# Editing a minibinder against a Leucobacter tail terminator

The surface that this binder covers on its target, a tail terminator protein from Leucobacter, is a set of β-strands bordered by loops and helical residues. It mixes aromatic side chains with acidic and basic ones, and the 68-residue minibinder meets it with two helices.

Target sequence, possibly one domain of the protein: MSEFDAVRSLLADQPMLSGRVKDTAVTDRGEVVRDNYVVLFGAGPDELDDARYGSIPRPESDAEFEFPGRAVGTDPEAVRLILHAVRQVVGRKPLVAGRRCDPVVVDFDSVKVDNSVSPPLYFSDFWVRFWSRRA

Starting binder sequence: SPEERARRLRILRRALMINFYAQKAKDRGDPRAAEFWSAWYRSYLAEQGLEHLSVEDLRRLVEELAAQ

Modelled complex:
Amino acid sequence: MSEFDAVRSLLADQPMLSGRVKDTAVTDRGEVVRDNYVVLFGAGPDELDDARYGSIPRPESDAEFEFPGRAVGTDPEAVRLILHAVRQVVGRKPLVAGRRCDPVVVDFDSVKVDNSVSPPLYFSDFWVRFWSRRA
Amino acid sequence: SPEERARRLRILRRALMINFYAQKAKDRGDPRAAEFWSAWYRSYLAEQGLEHLSVEDLRRLVEELAAQ
């Protein structure tokens, strides 16, 4: 289980986010997902390395990870409720076998509107970051 | 200040990460994902006042700030 999977699990463990943590913001047909959900990016093997900041990737080395996420809702209040649930992850430690992870920090952006779809969707970007250290 | 340097580095690195996801989507032939990430990249740069900078400029700035 990777650092990404551990963060995804922290989010999915929140009651309000049960069944609402997705890997993509679009359907299989490329259409925008119209729902109240969170998407966490960085699931692919190559993307995990790209989530690391500034270190030579070695299995044992300490690394800082940052995963972009997006809270999406059909109205601004729905987004705020999702963000409240995401905030409950702050200070919790991702569980990764063979690693010692620091408590996560989450940076939140403002709620924005996506007028490219009708009716509009609302969203807020957030960034989950933490150090994953040798055990 | 060390705190401001760290904040500026995070902003620049985030921009590069979003752009990297856009490039990966283009490389795998997924034009809808590529547009999703490219739109995010453009919006992020505009919000941060960085829309005039190329990807190469952003990389150079990261290297310069990280070396301090």
């Amino acid at each position: 289980m990777s650092e990404f999977d551990a963060v995804r699990s922290l989010l999915a463990d929140q009651p309000m986010l049960s069944g609402r943590v997705k890997d993509t913001a679009v359907t299989d047909r490329g259409e925008v997902v119209r729902d109240n959900y969170v998407v966490l990016f960085g699931a692919g093997p190559d993307e995990l390395d790209d989530a690391r900041y500034g270190s030579i990737p070695r299995p044992e080395s300490d690394a800082e990870f940052e995963f972009p996420g997006r809270a999406v809702g059909t109205d601004p209040e729905a987004v705020r409720l999702i963000l409240h649930a995401v905030r409950q992850v702050v200070g919790r430690k991702p569980l990764v076998a063979g690693r010692r992870c620091d408590p996560v920090v989450v940076d939140f952006d403002s709620v924005k509107v996506d007028n490219s779809v009708s009716p509009p969707l609302y969203f807020s970007d957030f960034w989950v970051r933490f150090w994953s250290r040798r055990a | 200040s060390p705190e401001e340097r760290a904040r500026r580095l995070r902003i620049l690195r985030r921009a590069l990460m979003i752009n990297f996801y856009a490039q990966k989507a283009k490389d795998r032939g997924d034009p809808r994902a590529a547009e999703f990430w490219s739109a995010w990249y453009r919006s992020y740069l505009a919000e941060q006042g960085l829309e005039h900078l190329s990807v190469e400029d952003l990389r150079r700035l990261v290297e310069e700030l990280a070396a301090q």

All structures and effects on binding described here come from computation, and none has been measured. Each mutant is made from, and compared with, the template, meaning the best design so far.

## E51P

Binder E51 lies in a loop and has no lasting contact with the target. Proline here is predicted to be neutral, so the starting design remains the template. P51 also stays clear of the target, although binder W40 gains a contact with target P68. The loop appears to tolerate a more rigid backbone without profiting from it.

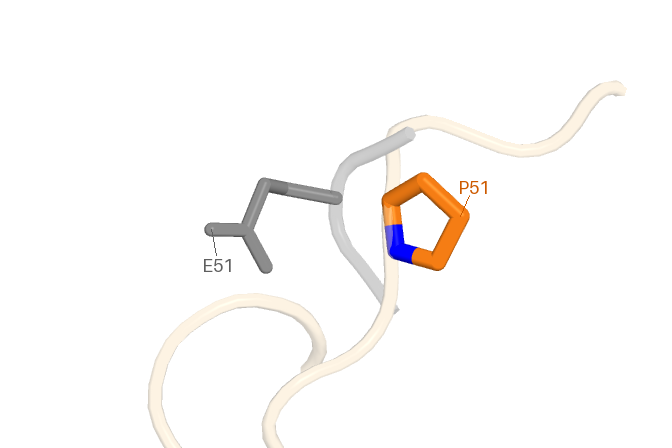
Close-up of E51P with no target residue near enough to draw; close-ups show the old side chain in gray, the new one in orange and target residues in blue. Throughout, dashed lines are the polar contacts of just the one model drawn; only those that persist from model to model count as bonds in the text.

## R14F

Binder R14, on helix 1, lies against target W127 and forms salt bridges with target E66 and D107, close to the like charge of target R129. With phenylalanine, predicted affinity decreases sharply, and the edit is dropped. The mutant cannot be placed reliably on the target. An aromatic ring might suit W127, but it cannot pair with the acids, which probably accounts for the loss.

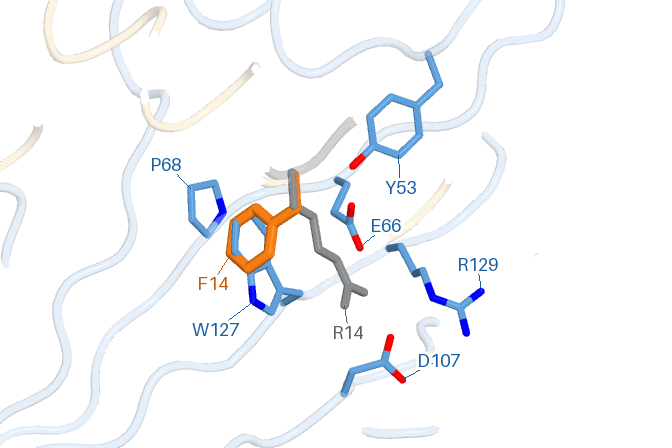
R14F overlaid on the template's pose, with target E66, D107, W127 and R129.

## R32H

On helix 2, binder R32 touches G30 in a target loop. Histidine is predicted to strengthen binding, and this mutant becomes the template. H32 keeps G30 and adds target R29, while binder K24 gains a contact with target D46. A compact, mostly uncharged ring plausibly sits beside R29 more comfortably than another arginine does.

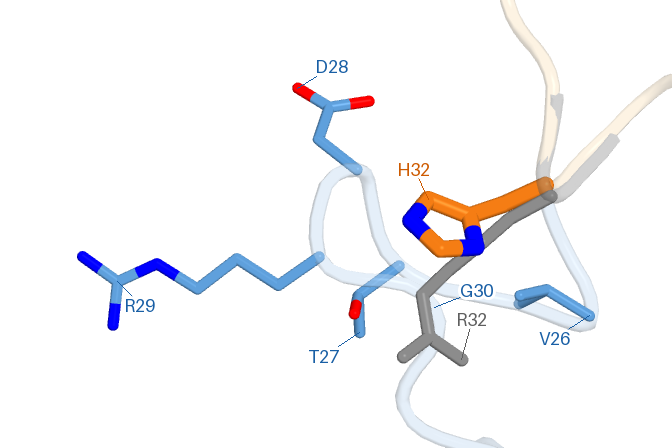
R32H beside the target loop from V26 to G30.

## M17I

Binder M17 extends from helix 1 to target Y53, E66 and P68. The isoleucine mutant ranks worse and is set aside. I17 retains Y53 and picks up target W127, but leaves E66 and P68, and binder K24 loses target D46. Methionine's long, flexible chain probably reaches across this patch in a way that a shorter, β-branched one cannot.

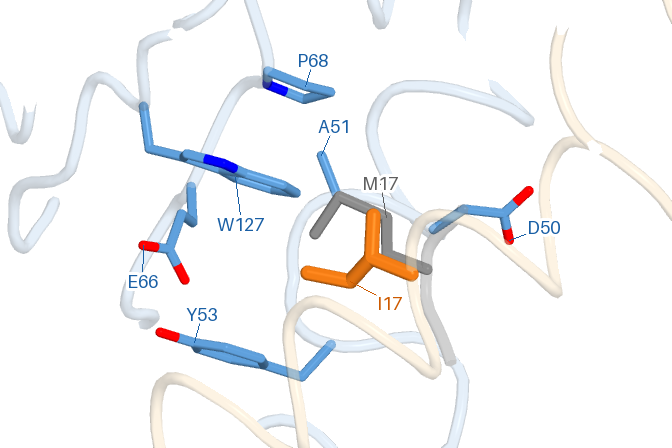
M17I with target Y53, E66, P68 and W127.

## F36I

In the template, binder F36 on helix 2 nestles among target A25, V26, F41 and R70. Isoleucine is predicted to be strongly deleterious, so F36 stays. No dependable binding mode emerges for the mutant. Isoleucine is hydrophobic too, which suggests that this site also needs the reach and flat face of a ring.

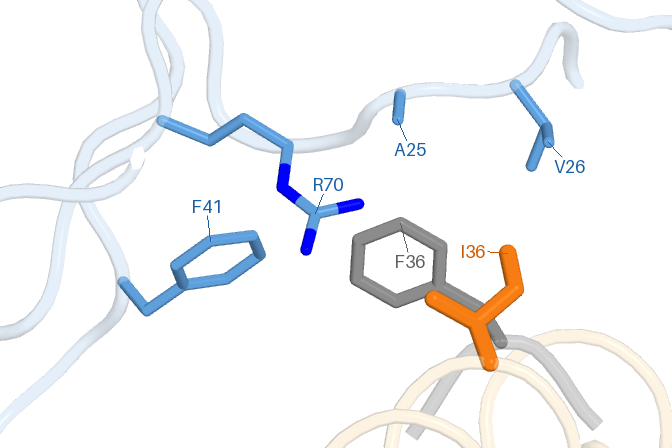
F36I with target A25, V26, F41 and R70.

## Y21F

Binder Y21, on helix 1, rests against target E47 and P68. Removing its hydroxyl leaves predicted affinity essentially unchanged, and the template keeps tyrosine. F21 touches the same target residues, so the ring seems to do the work, with little help from the hydroxyl.

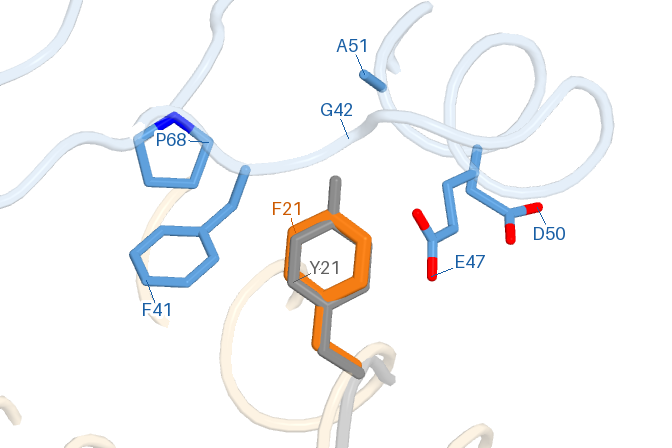
Y21F with target F41, G42, E47 and P68.

## F36S

Serine now replaces the binder ring that contacts target A25, V26, F41 and R70. The modelled interface deteriorates severely, and the mutant is discarded. Its position on the target is uncertain. A small polar side chain would leave the nonpolar surfaces of A25, V26 and F41 uncovered, a likely cause.

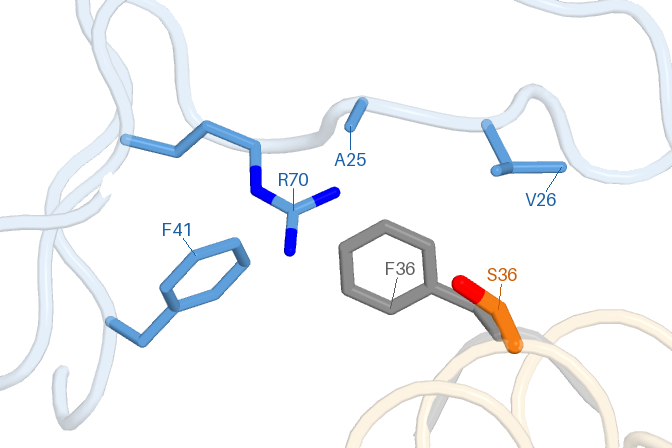
S36 of the F36S mutant overlaid on the template's pose, near target A25, V26, F41 and R70.

## F36L

This mutant puts leucine in place of binder F36, amid target A25, V26, F41 and R70. It ranks far worse, leaving the template unchanged. L36 only grazes R70; elsewhere, binder M17 loses target E66 and binder H32 loses target R29. Leucine generally suits helices and has no β-branch, so the likeliest problem common to isoleucine, serine and leucine is that none fills the space of the ring.

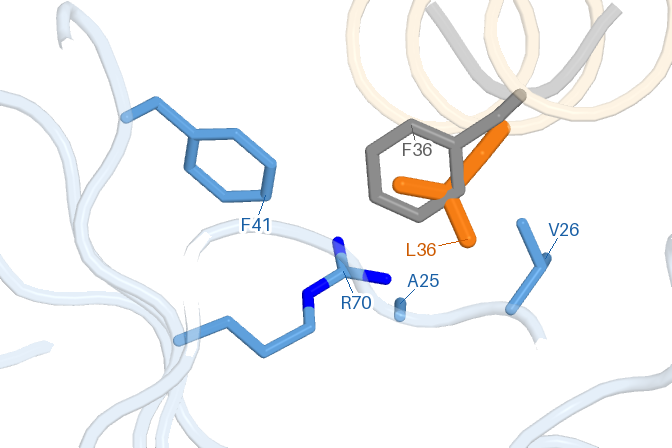
F36L among target A25, V26, F41 and R70.

## K24E

Binder K24, on helix 1, forms a salt bridge with target D46. Reversing its charge is predicted to weaken binding, and lysine is retained. E24 makes no persistent contact, binder R13 loses target Y53, and binder Y21 loses target E47. The target's D46, E47 and D50 form an acidic patch that presumably repels glutamate.

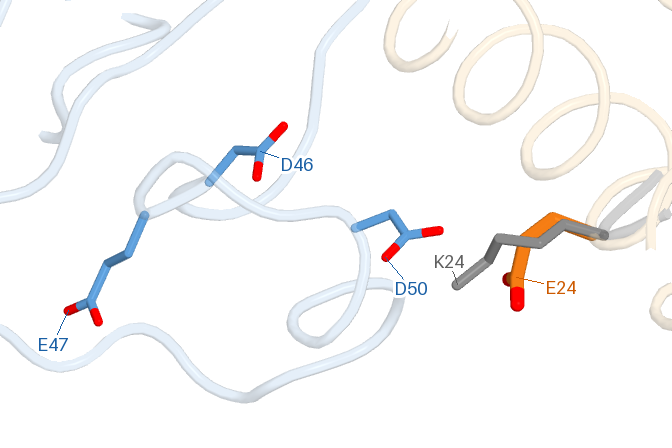
K24E facing target D46, E47 and D50.

## F20W

Binder F20, also on helix 1, leans on target D50. Tryptophan ranks about the same and is not adopted. W20 touches target D46 and E47 instead of D50. The larger ring seems to trade one part of the acidic patch for another, with no net gain.

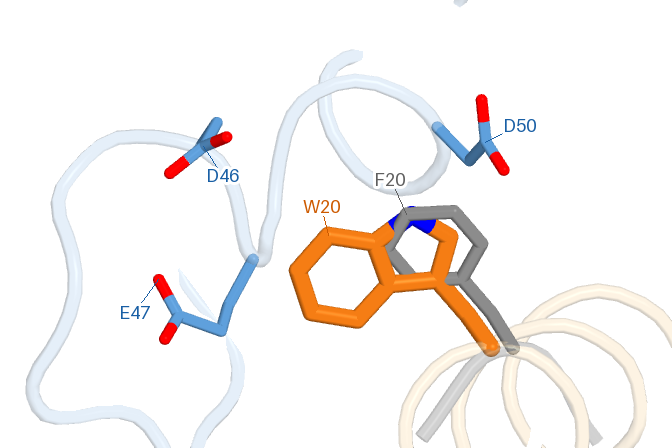
F20W with target D46, E47 and D50.

## E47S

The binder's own E47, on helix 2, forms a salt bridge with target K112 while sitting near the like charge of target D109. Predicted affinity decreases with serine, so glutamate stays. S47 has no stable contact with the target, and binder K24 loses its salt bridge to target D46. The attraction to K112 apparently outweighs any repulsion from D109.

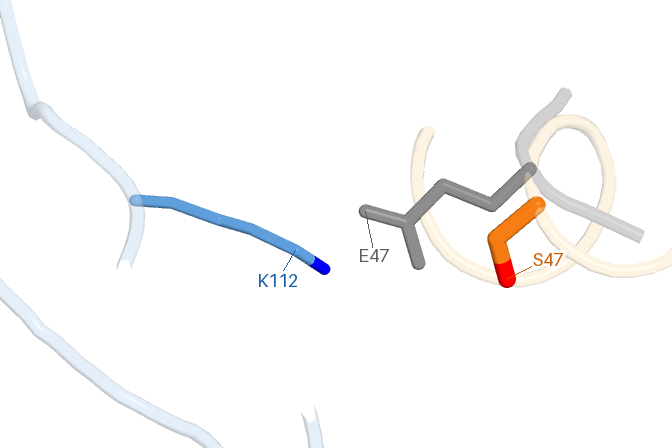
Binder edit E47S with target K112.

## R14A

Alanine trims back binder R14, the partner of target E66, D107 and W127. This edit is predicted to weaken binding greatly and is rejected. The modelling finds no trustworthy placement for the mutant. Since alanine is small and favors helices, the loss points to missing arginine interactions more than to crowding.

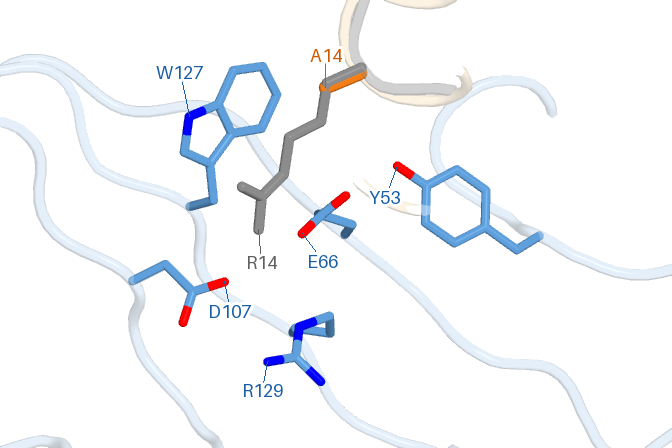
R14A superimposed on the template's pose, with target E66, D107, W127 and R129.

## R14V

Valine offers a small, branched hydrophobe where binder R14 bridges target E66 and D107 and covers target W127. The modelled interface deteriorates drastically, and the template keeps arginine. The bound arrangement is again unresolved. Phenylalanine, alanine and valine differ in size but all lack a positive charge on a long chain, probably the feature this site needs.

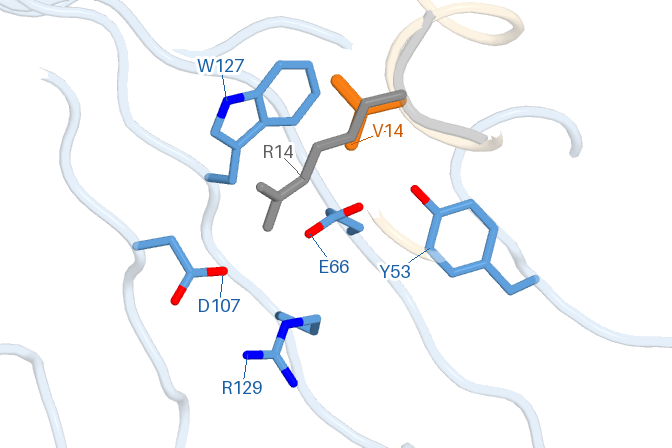
R14V laid over the template's pose, with target E66, D107, W127 and R129.

## Y21W

Here a larger ring system replaces binder Y21, which contacts target E47 and P68. The edit is predicted to be deleterious and is not kept. W21 touches target G42 and A43 instead, and binder R13, F20 and K24 lose target Y53, D50 and D46, respectively. Given that phenylalanine is tolerated, tryptophan's bulk probably disturbs the seating of helix 1.

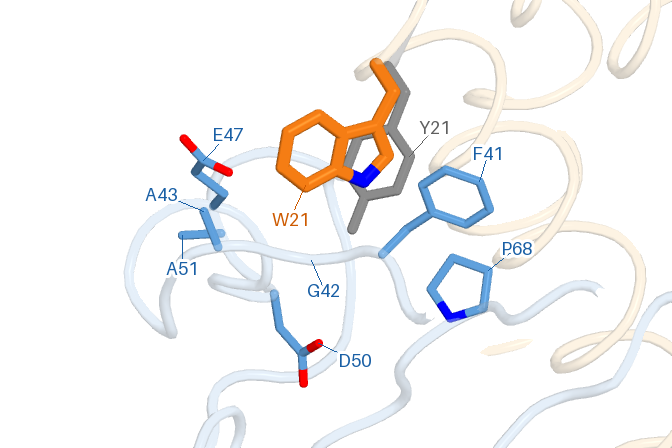
Y21W with target G42, A43, E47 and P68.

## E47M

Methionine is similar in length to binder E47, which pairs with target K112 near target D109, but carries no charge. The mutant ranks worse, so the template stands. M47 merely brushes D109 and K112. Together with the serine result, this suggests that the negative charge matters and that length alone cannot replace it.

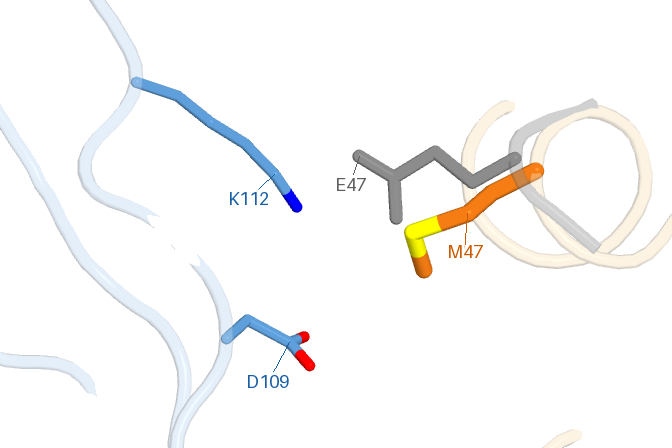
Binder edit E47M with target D109 and K112.

## W37F

Binder W37, on helix 2, lies against target F41. With phenylalanine, predicted affinity increases greatly, and the mutant, which also carries R32H, becomes the template. F37 still contacts F41. Binder Y21 now reaches target F41 and G42, while binder W40 loses target R70. The smaller ring may make room for Y21 to settle beside F41 while preserving an aromatic contact of its own.

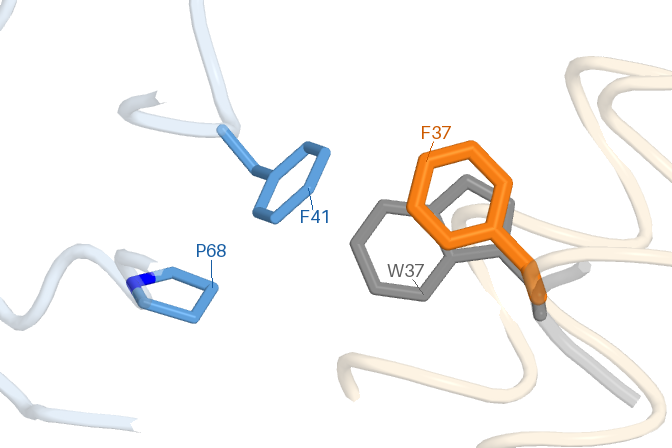
W37F with target F41 and P68.

## R28Y

Binder R28, on helix 1, has only a glancing contact with target E47. Tyrosine is predicted to weaken binding and is not carried forward. Y28 holds no consistent contact, and binder F20 loses target E47. Arginine may contribute a longer-range attraction to the acidic patch, though these sparse contacts do not settle the cause.

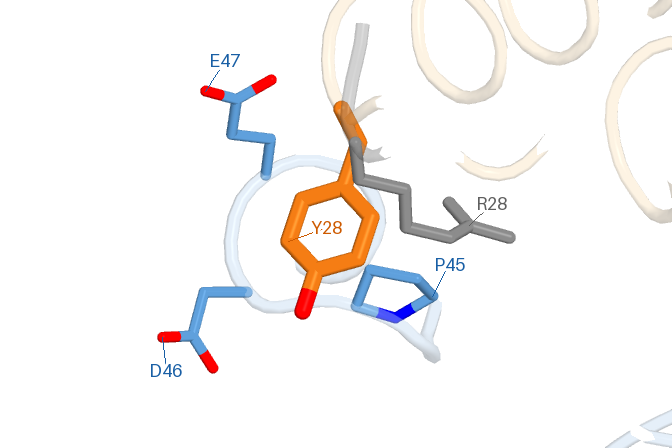
R28Y near target P45, D46 and E47.

## F37M

The template's F37 touches target F41, and this mutant exchanges its ring for flexible methionine. The edit is predicted to be strongly deleterious, so phenylalanine remains. M37 still touches F41, so the contacts alone do not explain the drop. One possibility is that a rigid ring of moderate size fits here better than either a flexible chain or bulky tryptophan.

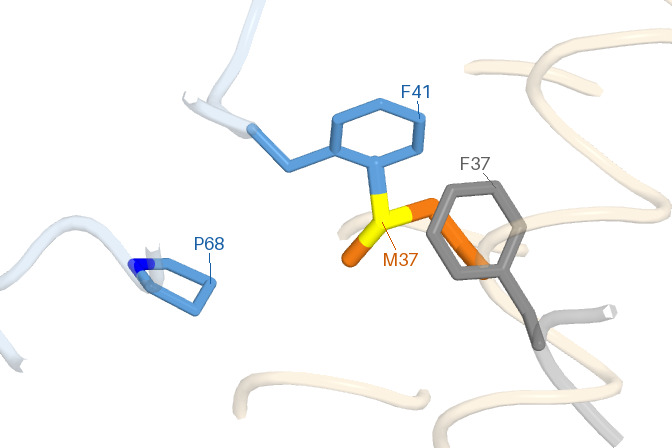
F37M with target F41 and P68.

## The resulting design

The best design overall is R32H+W37F. It ranks far better than the starting binder, and its interface is predicted with confidence.

Final binder sequence: SPEERARRLRILRRALMINFYAQKAKDRGDPHAAEFFSAWYRSYLAEQGLEHLSVEDLRRLVEELAAQ

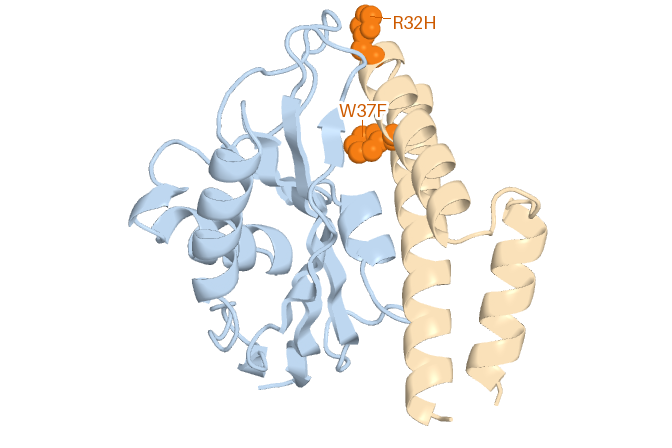
The final complex, with the target in pale blue, the binder in pale orange and the side chains that differ from the start as orange spheres.

## What this target wants from a binder

The predictions favor an aromatic cluster around target F41. Binder positions 36 and 37 both do best with phenylalanine among the residues tried. Isoleucine, leucine and serine are very costly at 36, while at 37 methionine and tryptophan fall far short. Position 21 accepts tyrosine or phenylalanine but disfavors tryptophan, whereas position 20 takes either phenylalanine or tryptophan. Binder W40 joins the cluster and hydrogen-bonds to target D125, though its contribution is untested.

Around this cluster, the predictions favor matched charges. Binder R14, paired with target E66 and D107, is especially sensitive to replacement. Binder K24 and R28 suit the acidic patch around target D46 and E47, and binder E47 suits target K112. Flexible methionine is preferred to isoleucine at binder position 17, and histidine to arginine at position 32, beside target R29.

The changes to avoid, according to the models, are removing or reversing these charges, replacing the central rings with nonaromatic side chains, and crowding positions 21 and 37 with tryptophan.